# Reshaping a minibinder against an MbcA/ParS/Xre antitoxin

A tryptophan sits among leucines and isoleucines at this mostly helical site on an MbcA/ParS/Xre antitoxin family protein from Marinimicrobium. Every structure and binding effect described here is a computer model's estimate, and none has been measured.

Target sequence: MNRNEAETSDNEERRRVERLAIHILGGDDISNRWMNAPCKALDGLAPTEALKDTEGVKAVEELLYRIDAGFSA

Starting binder, 75 residues: PSAFEYYLSPFELRELIRKMIPELKNENPRLVERLERFIRGGSDSYEDLQTAYELVATNFPEEVERIVRIVRARS

A model of the two together, with the target as the first chain:
Amino acid sequence: MNRNEAETSDNEERRRVERLAIHILGGDDISNRWMNAPCKALDGLAPTEALKDTEGVKAVEELLYRIDAGFSA
Amino acid sequence: PSAFEYYLSPFELRELIRKMIPELKNENPRLVERLERFIRGGSDSYEDLQTAYELVATNFPEEVERIVRIVRARS
């Protein structure tokens, strides 16, 4: 297993989702506050905590797209 | 006050979000547009209501605290 490549790929995915959050939420400040706050949809994890693994990245990204759509059914 | 300091019913959450919209209009018009869409015809799921609450509570805790008192007094 190549830890350096895995850590670099995880950082790239995390940064991509962070940029997505800034775009969808409309600013750095609101995005940072949301990203660091416990989130019930993430089982009490903050988005920054959830982003530490692949399943969490998908969950945070999906949540951001629900927010972007205005929670449309 | 933290995001989940208060237990609110689905009705109270929706009312809180509706009352927050005028507070946010000049601060974050994009977020307001999404919240307005949500209130008009978005999901009624408690999970979505809690997610919307968390967005406003983490960024505007003093405003949320004030409005929580109003919503709970009317319930």

The binder meets the target chiefly through helices 2 and 3. Each mutant is built from, and compared with, the best design so far: the incumbent. Substitutions always refer to the binder.

## F4L + E47D

This mutant is expected to be a much weaker binder. In the incumbent, loop residue Phe4 rests against the target's Lys40, while Glu47 in helix 3 grazes its Ala41. With both shortened, the model finds no reliable binding arrangement, a loss these modest contacts hardly explain.

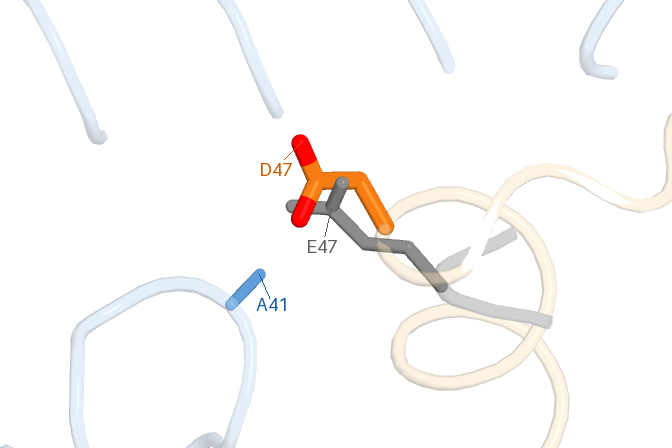
E47D near target Ala41, overlaid on the incumbent's pose, with the old side chain gray, the new one orange and target residues blue. Each close-up shows one of several predicted models, with close polar atoms joined by dashes; only those that persist from model to model count as bonds in the text.

## R34S + E54S

The calculation disfavors this pair. Arg34 in helix 2 lies against the target's Ile67 and forms a salt bridge with its Asp68; Glu54 in helix 3 hydrogen-bonds to the target's Lys40 backbone. Serines probably reach neither partner, and the docking becomes uncertain.

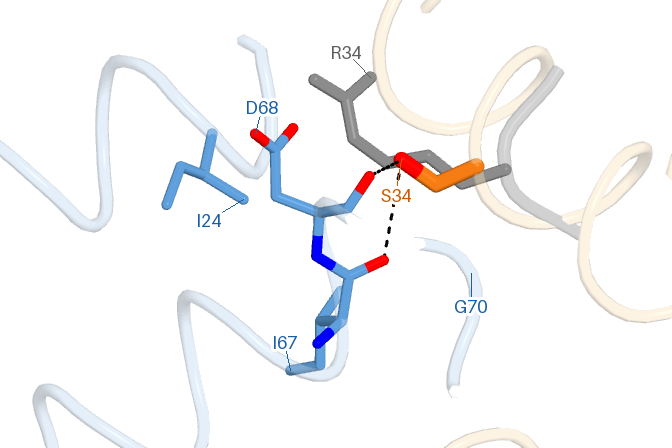
R34S with target Ile24, Ile67 and Asp68.

## L31E + R34K + D48S

Together these are predicted to diminish binding sharply, leaving no dependable pose. Lysine preserves the charge at 34, but Glu31 replaces a helix 2 leucine near the target's hydrophobic Ile30. Ser48 removes the helix 3 aspartate that pairs with target Arg66 and touches Phe71. Any of these could be responsible.

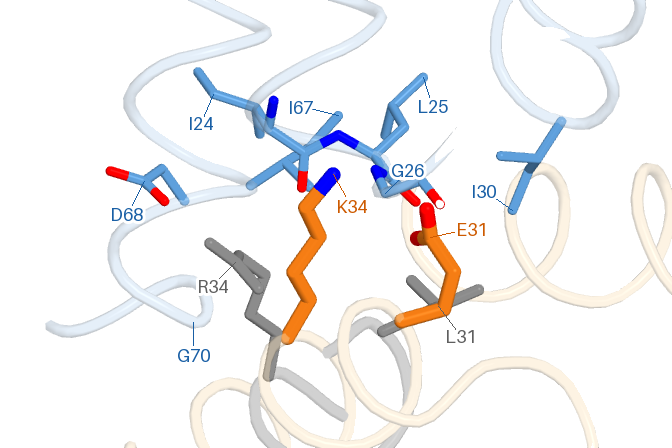
R34K and L31E overlaid on the incumbent's pose, near target Ile30, Ile67 and Asp68.

## R34L + T58V

This combination is computed to be favorable and becomes the incumbent. Leu34 gives up arginine's salt bridge but nestles against the target's Leu25 and Ile67. In helix 3, Val58 extends threonine's contact with target Ala37 to Arg33 and Trp34. Both substitutions plausibly suit these greasy surroundings.

Elsewhere, binder Arg37 takes over pairing with target Asp68. Binder Arg30 gains a hydrogen bond to the target's Ile24 backbone, while binder Asn28 loses its bond to the Leu25 backbone.

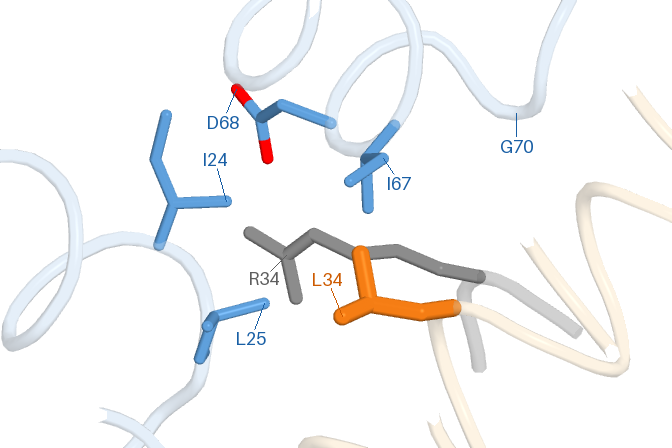
R34L with target Leu25, Ile67 and Asp68.

## F38Y + N59F

Weaker binding is expected here. Tyr38 in helix 2 keeps phenylalanine's contact with target Phe71, and Phe59 in helix 3 keeps asparagine's with target Ile30 and Arg33. Despite new backbone hydrogen bonds to Arg33, binder Leu34 and Leu55 both lose target Leu25, and the Asp68 salt bridge breaks. The added bulk may shift the helices.

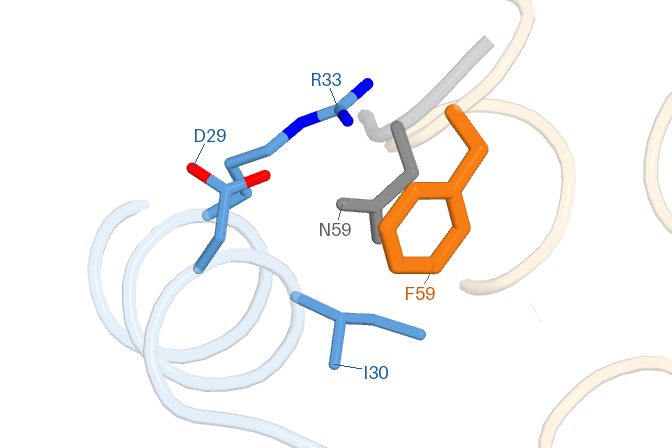
N59F beside target Asp29, Ile30 and Arg33.

## L34A + D48A

The double alanine mutant is strongly disfavored by the calculation. Ala34 only brushes the target's Ile67 and Phe71, where leucine sat firmly on Leu25 and Ile67. Ala48 abandons target Arg66 and Phe71. Binder Glu47 picks up Arg66, but binder Leu55 slips off Ile67, suggesting an underfilled hydrophobic center.

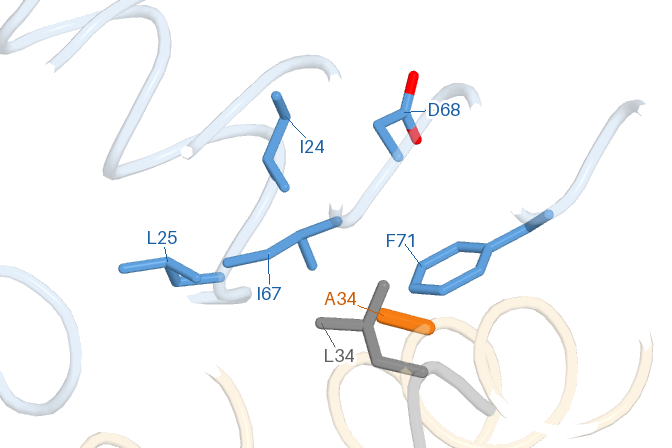
L34A with target Leu25, Ile67 and Phe71.

## N28Q + L55Y

These substitutions are computed to be highly unfavorable. Loop residue Asn28 only skims the target's Leu25 and Ile30, whereas Leu55 in helix 3 fits among its Leu25, Trp34 and Ile67. Tyrosine may be too large there, but the mutant cannot be placed with confidence, and Gln28 could contribute.

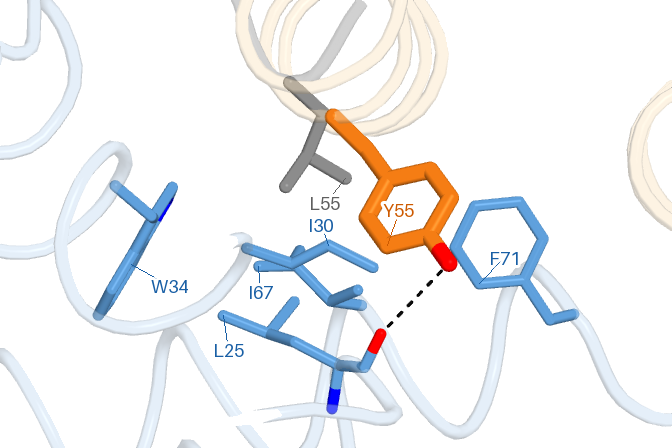
L55Y among target Leu25, Trp34 and Ile67.

## R37K + A52Y + N59Q

This trio is predicted to boost binding greatly, and it is carried forward as the incumbent. In helix 3, Ala52 scarcely reaches target Phe71; Tyr52 covers both Phe71 and Ile67 and hydrogen-bonds to the Ile67 backbone. A ring tipped with a hydroxyl seems well suited to that mixed surface.

Lys37 in helix 2 loses arginine's salt bridge to target Asp68, but keeps the bond to its backbone and touches Ala69 as well as Gly70. Gln59 retains target Ile30 and releases Arg33. The binder's Asn28 and Val58 also gain hydrogen bonds to target Leu25 and Arg33, respectively, while its Phe38 leaves Phe71 and Val58 leaves Ala37. No substitution can be credited alone.

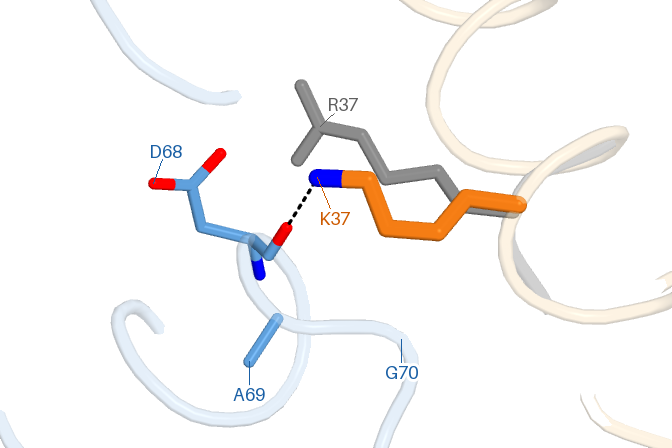
R37K beside target Asp68, Ala69 and Gly70.

## E15A + G41S + T51V

The result is a predicted drop in binding. Position 15 in helix 1 stays off the target. Ser41 in helix 2 reaches target Ser72, which glycine does not, and Val51 in helix 3 adds target Leu63 to threonine's contacts with Ile67 and Phe71. These gains leave the decline unexplained.

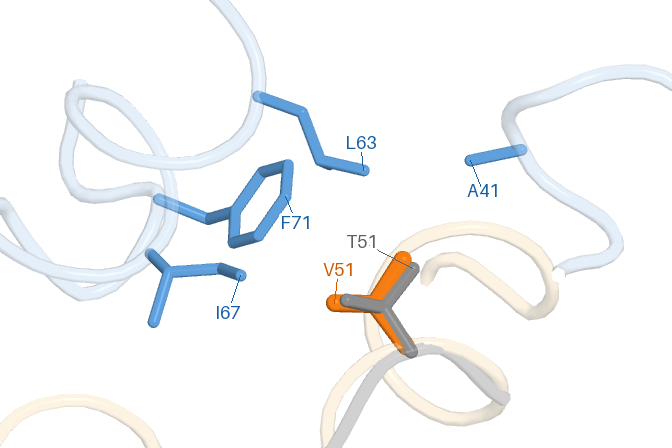
T51V with target Leu63, Ile67 and Phe71.

## T51V + E62K

This mutant is also expected to be a weaker binder. Val51 again adds target Leu63, and position 62 in helix 4 makes no lasting contact with either charge. Binder Phe38 regains target Phe71, but binder Val58 loses its backbone bond to Arg33. Two setbacks with valine hint that threonine is preferable at 51, though neither isolates it.

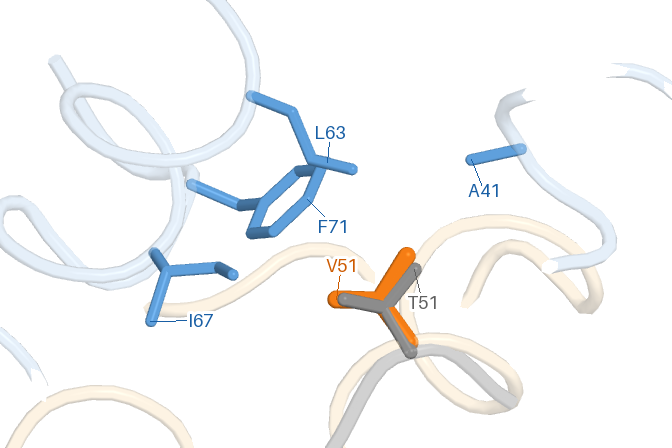
T51V near target Ala41, Leu63, Ile67 and Phe71.

## G41S + S43N

The pair is computed to be unfavorable. Gly41 and loop residue Ser43 have no persistent target contact, and their replacements merely graze the target around Gly70. Meanwhile, binder Leu34 loses target Leu25 and binder Lys37 loses Ala69. Replacing glycine may disturb the end of helix 2.

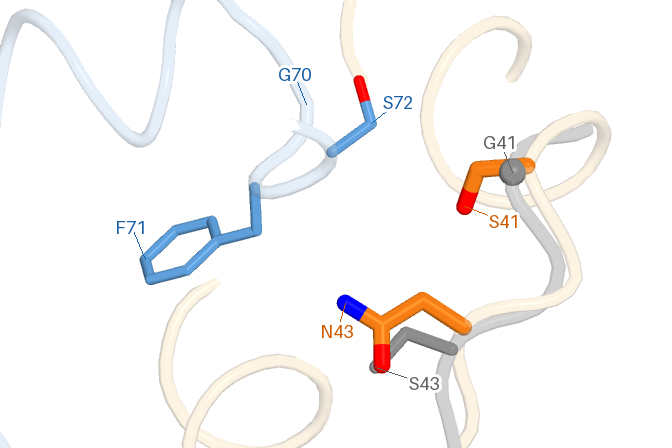
S43N and G41S near target Gly70, Phe71 and Ser72.

## L49A + V58I

The calculation prefers the incumbent. Position 49 in helix 3 stays clear of the target, and Ile58 reproduces valine's contacts with target Arg33 and Trp34. Binder Tyr52 gains a bond to the target's Gly70 backbone, but binder Leu31 lifts off Ile30 and Lys37 off Ala69 and Gly70. Either substitution might subtly reposition the helices.

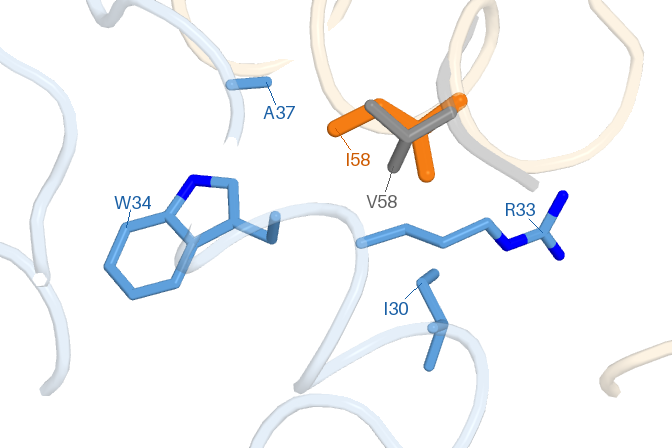
V58I with target Ile30, Arg33 and Trp34.

## E5D + E54I + Q59D

Predicted binding falls steeply. Loop residue Asp5 loses glutamate's faint contact with target Lys40. Ile54 touches target Cys39 but cannot make glutamate's hydrogen bond to the Lys40 backbone. Asp59 keeps target Ile30 and adds a salt bridge with Arg33, yet the hydrogen bonds from binder Asn28 and Val58 disappear. The new charge pair apparently cannot compensate.

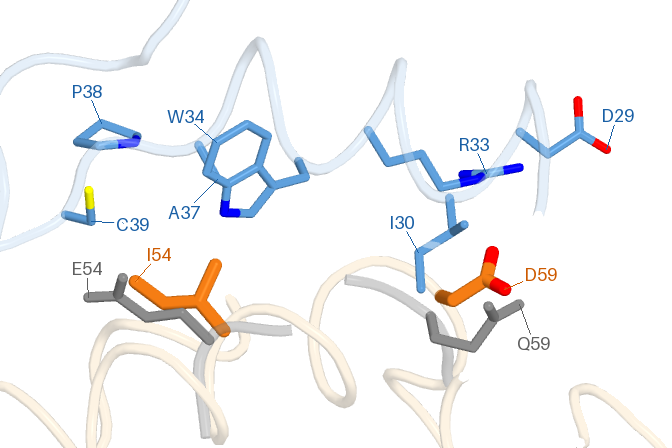
E54I and Q59D with target Ile30, Arg33 and Cys39.

## N28I + F38N + D48E

This set is expected to bind far more weakly. Ile28 forfeits asparagine's hydrogen bond to the target's Leu25 backbone, and Asn38 barely reaches target Gly70, which phenylalanine covers. Glu48 preserves the contact with target Phe71. Binder Val58 also loses target Trp34 and its bond to Arg33, losses that probably outweigh new hydrogen bonds from binder Tyr52 and Gln59.

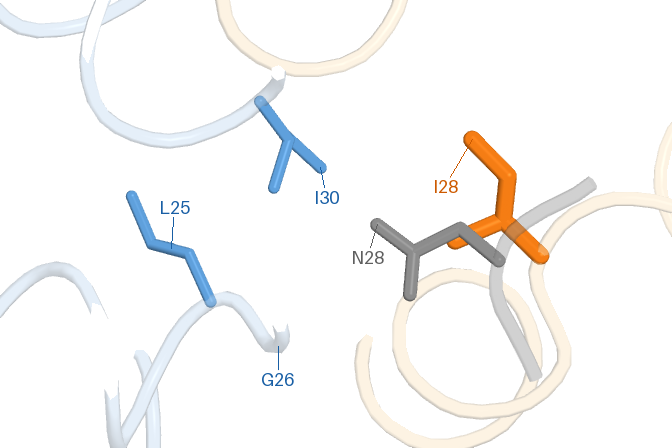
N28I near target Leu25, Gly26 and Ile30.

## K37G + E47A

These truncations are predicted to diminish binding. Gly37 surrenders lysine's hold on the target's Asp68 backbone, Ala69 and Gly70, and glycine can also destabilize a helix. Ala47 loses only a glancing contact with target Ala41, so position 37 is the likelier cause.

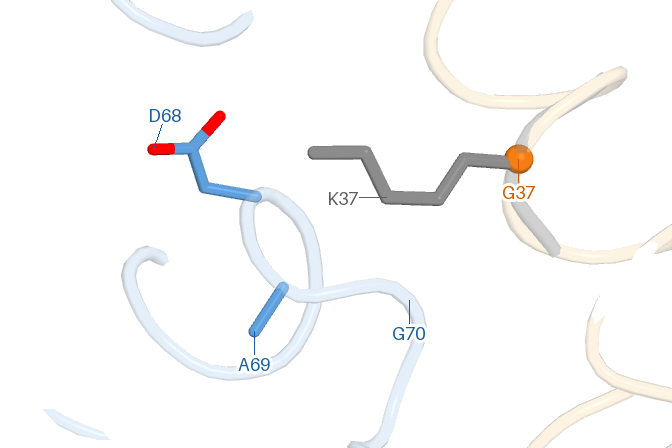
K37G beside target Asp68, Ala69 and Gly70.

## E54Q + V58E + P61Y

The calculation heavily disfavors this mutant. Gln54 hydrogen-bonds to the target's Pro38 backbone instead of Lys40. Glu58 still touches target Arg33 but loses valine's backbone bond to it and the contact with Trp34; a charge probably suits that spot poorly. In helix 4, Tyr61 loses proline's slight contact with Arg33.

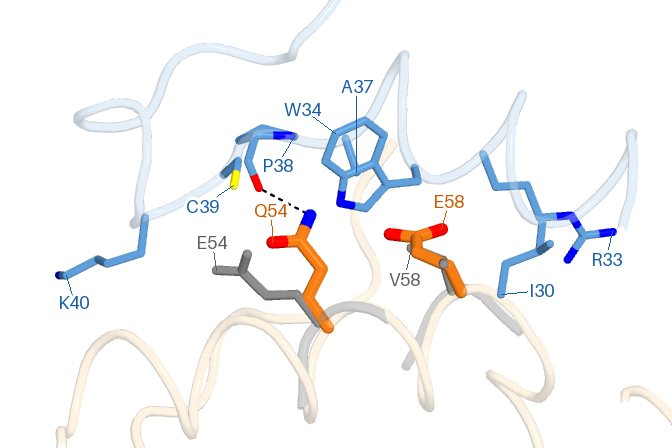
V58E and E54Q with target Arg33, Trp34, Pro38 and Lys40.

## The final design and what the target wants

The best design carries R34L + R37K + A52Y + T58V + N59Q. It has a confidently modelled interface and is predicted to bind far more strongly than the start.

Final sequence: PSAFEYYLSPFELRELIRKMIPELKNENPRLVELLEKFIRGGSDSYEDLQTYYELVAVQFPEEVERIVRIVRARS

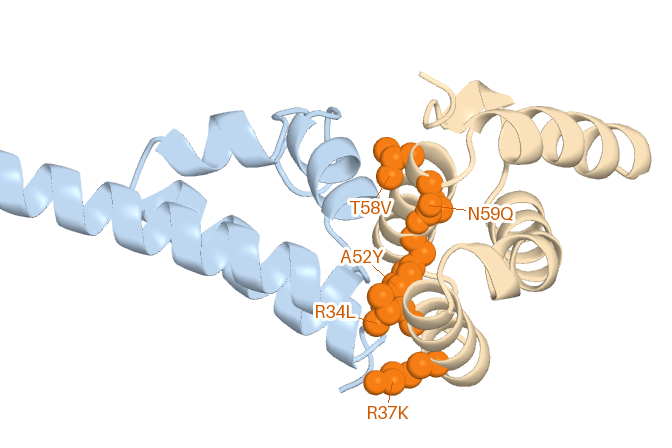
The final complex, with the target pale blue, the binder pale orange and side chains that differ from the start as orange spheres.

The predictions favor a closely fitted hydrophobic center, although grouped substitutions leave individual preferences tentative. Binder Leu34 and Leu55 cover the target's Leu25 and Ile67, compact Val58 meets Trp34, and Tyr52 offers a ring and a hydrogen bond at Ile67 and Phe71, supported by Thr51.

Around that center, they favor polar side chains that reach the target's backbone: binder Asn28 to Leu25, Arg30 to Ile24, Lys37 to Asp68 and Glu54 to Lys40. Binder Arg30 also pairs with Asp68's charge, while Asp48 borders target Phe71 and Gln59 borders Ile30.

The calculations disfavor mutants with a small residue at binder position 34 or 37, an aromatic at 55 or 59, an acid at 58 or 59, or a replacement for Asn28, Asp48 or Glu54. An extra contact or salt bridge appears to offer little when the existing fit suffers.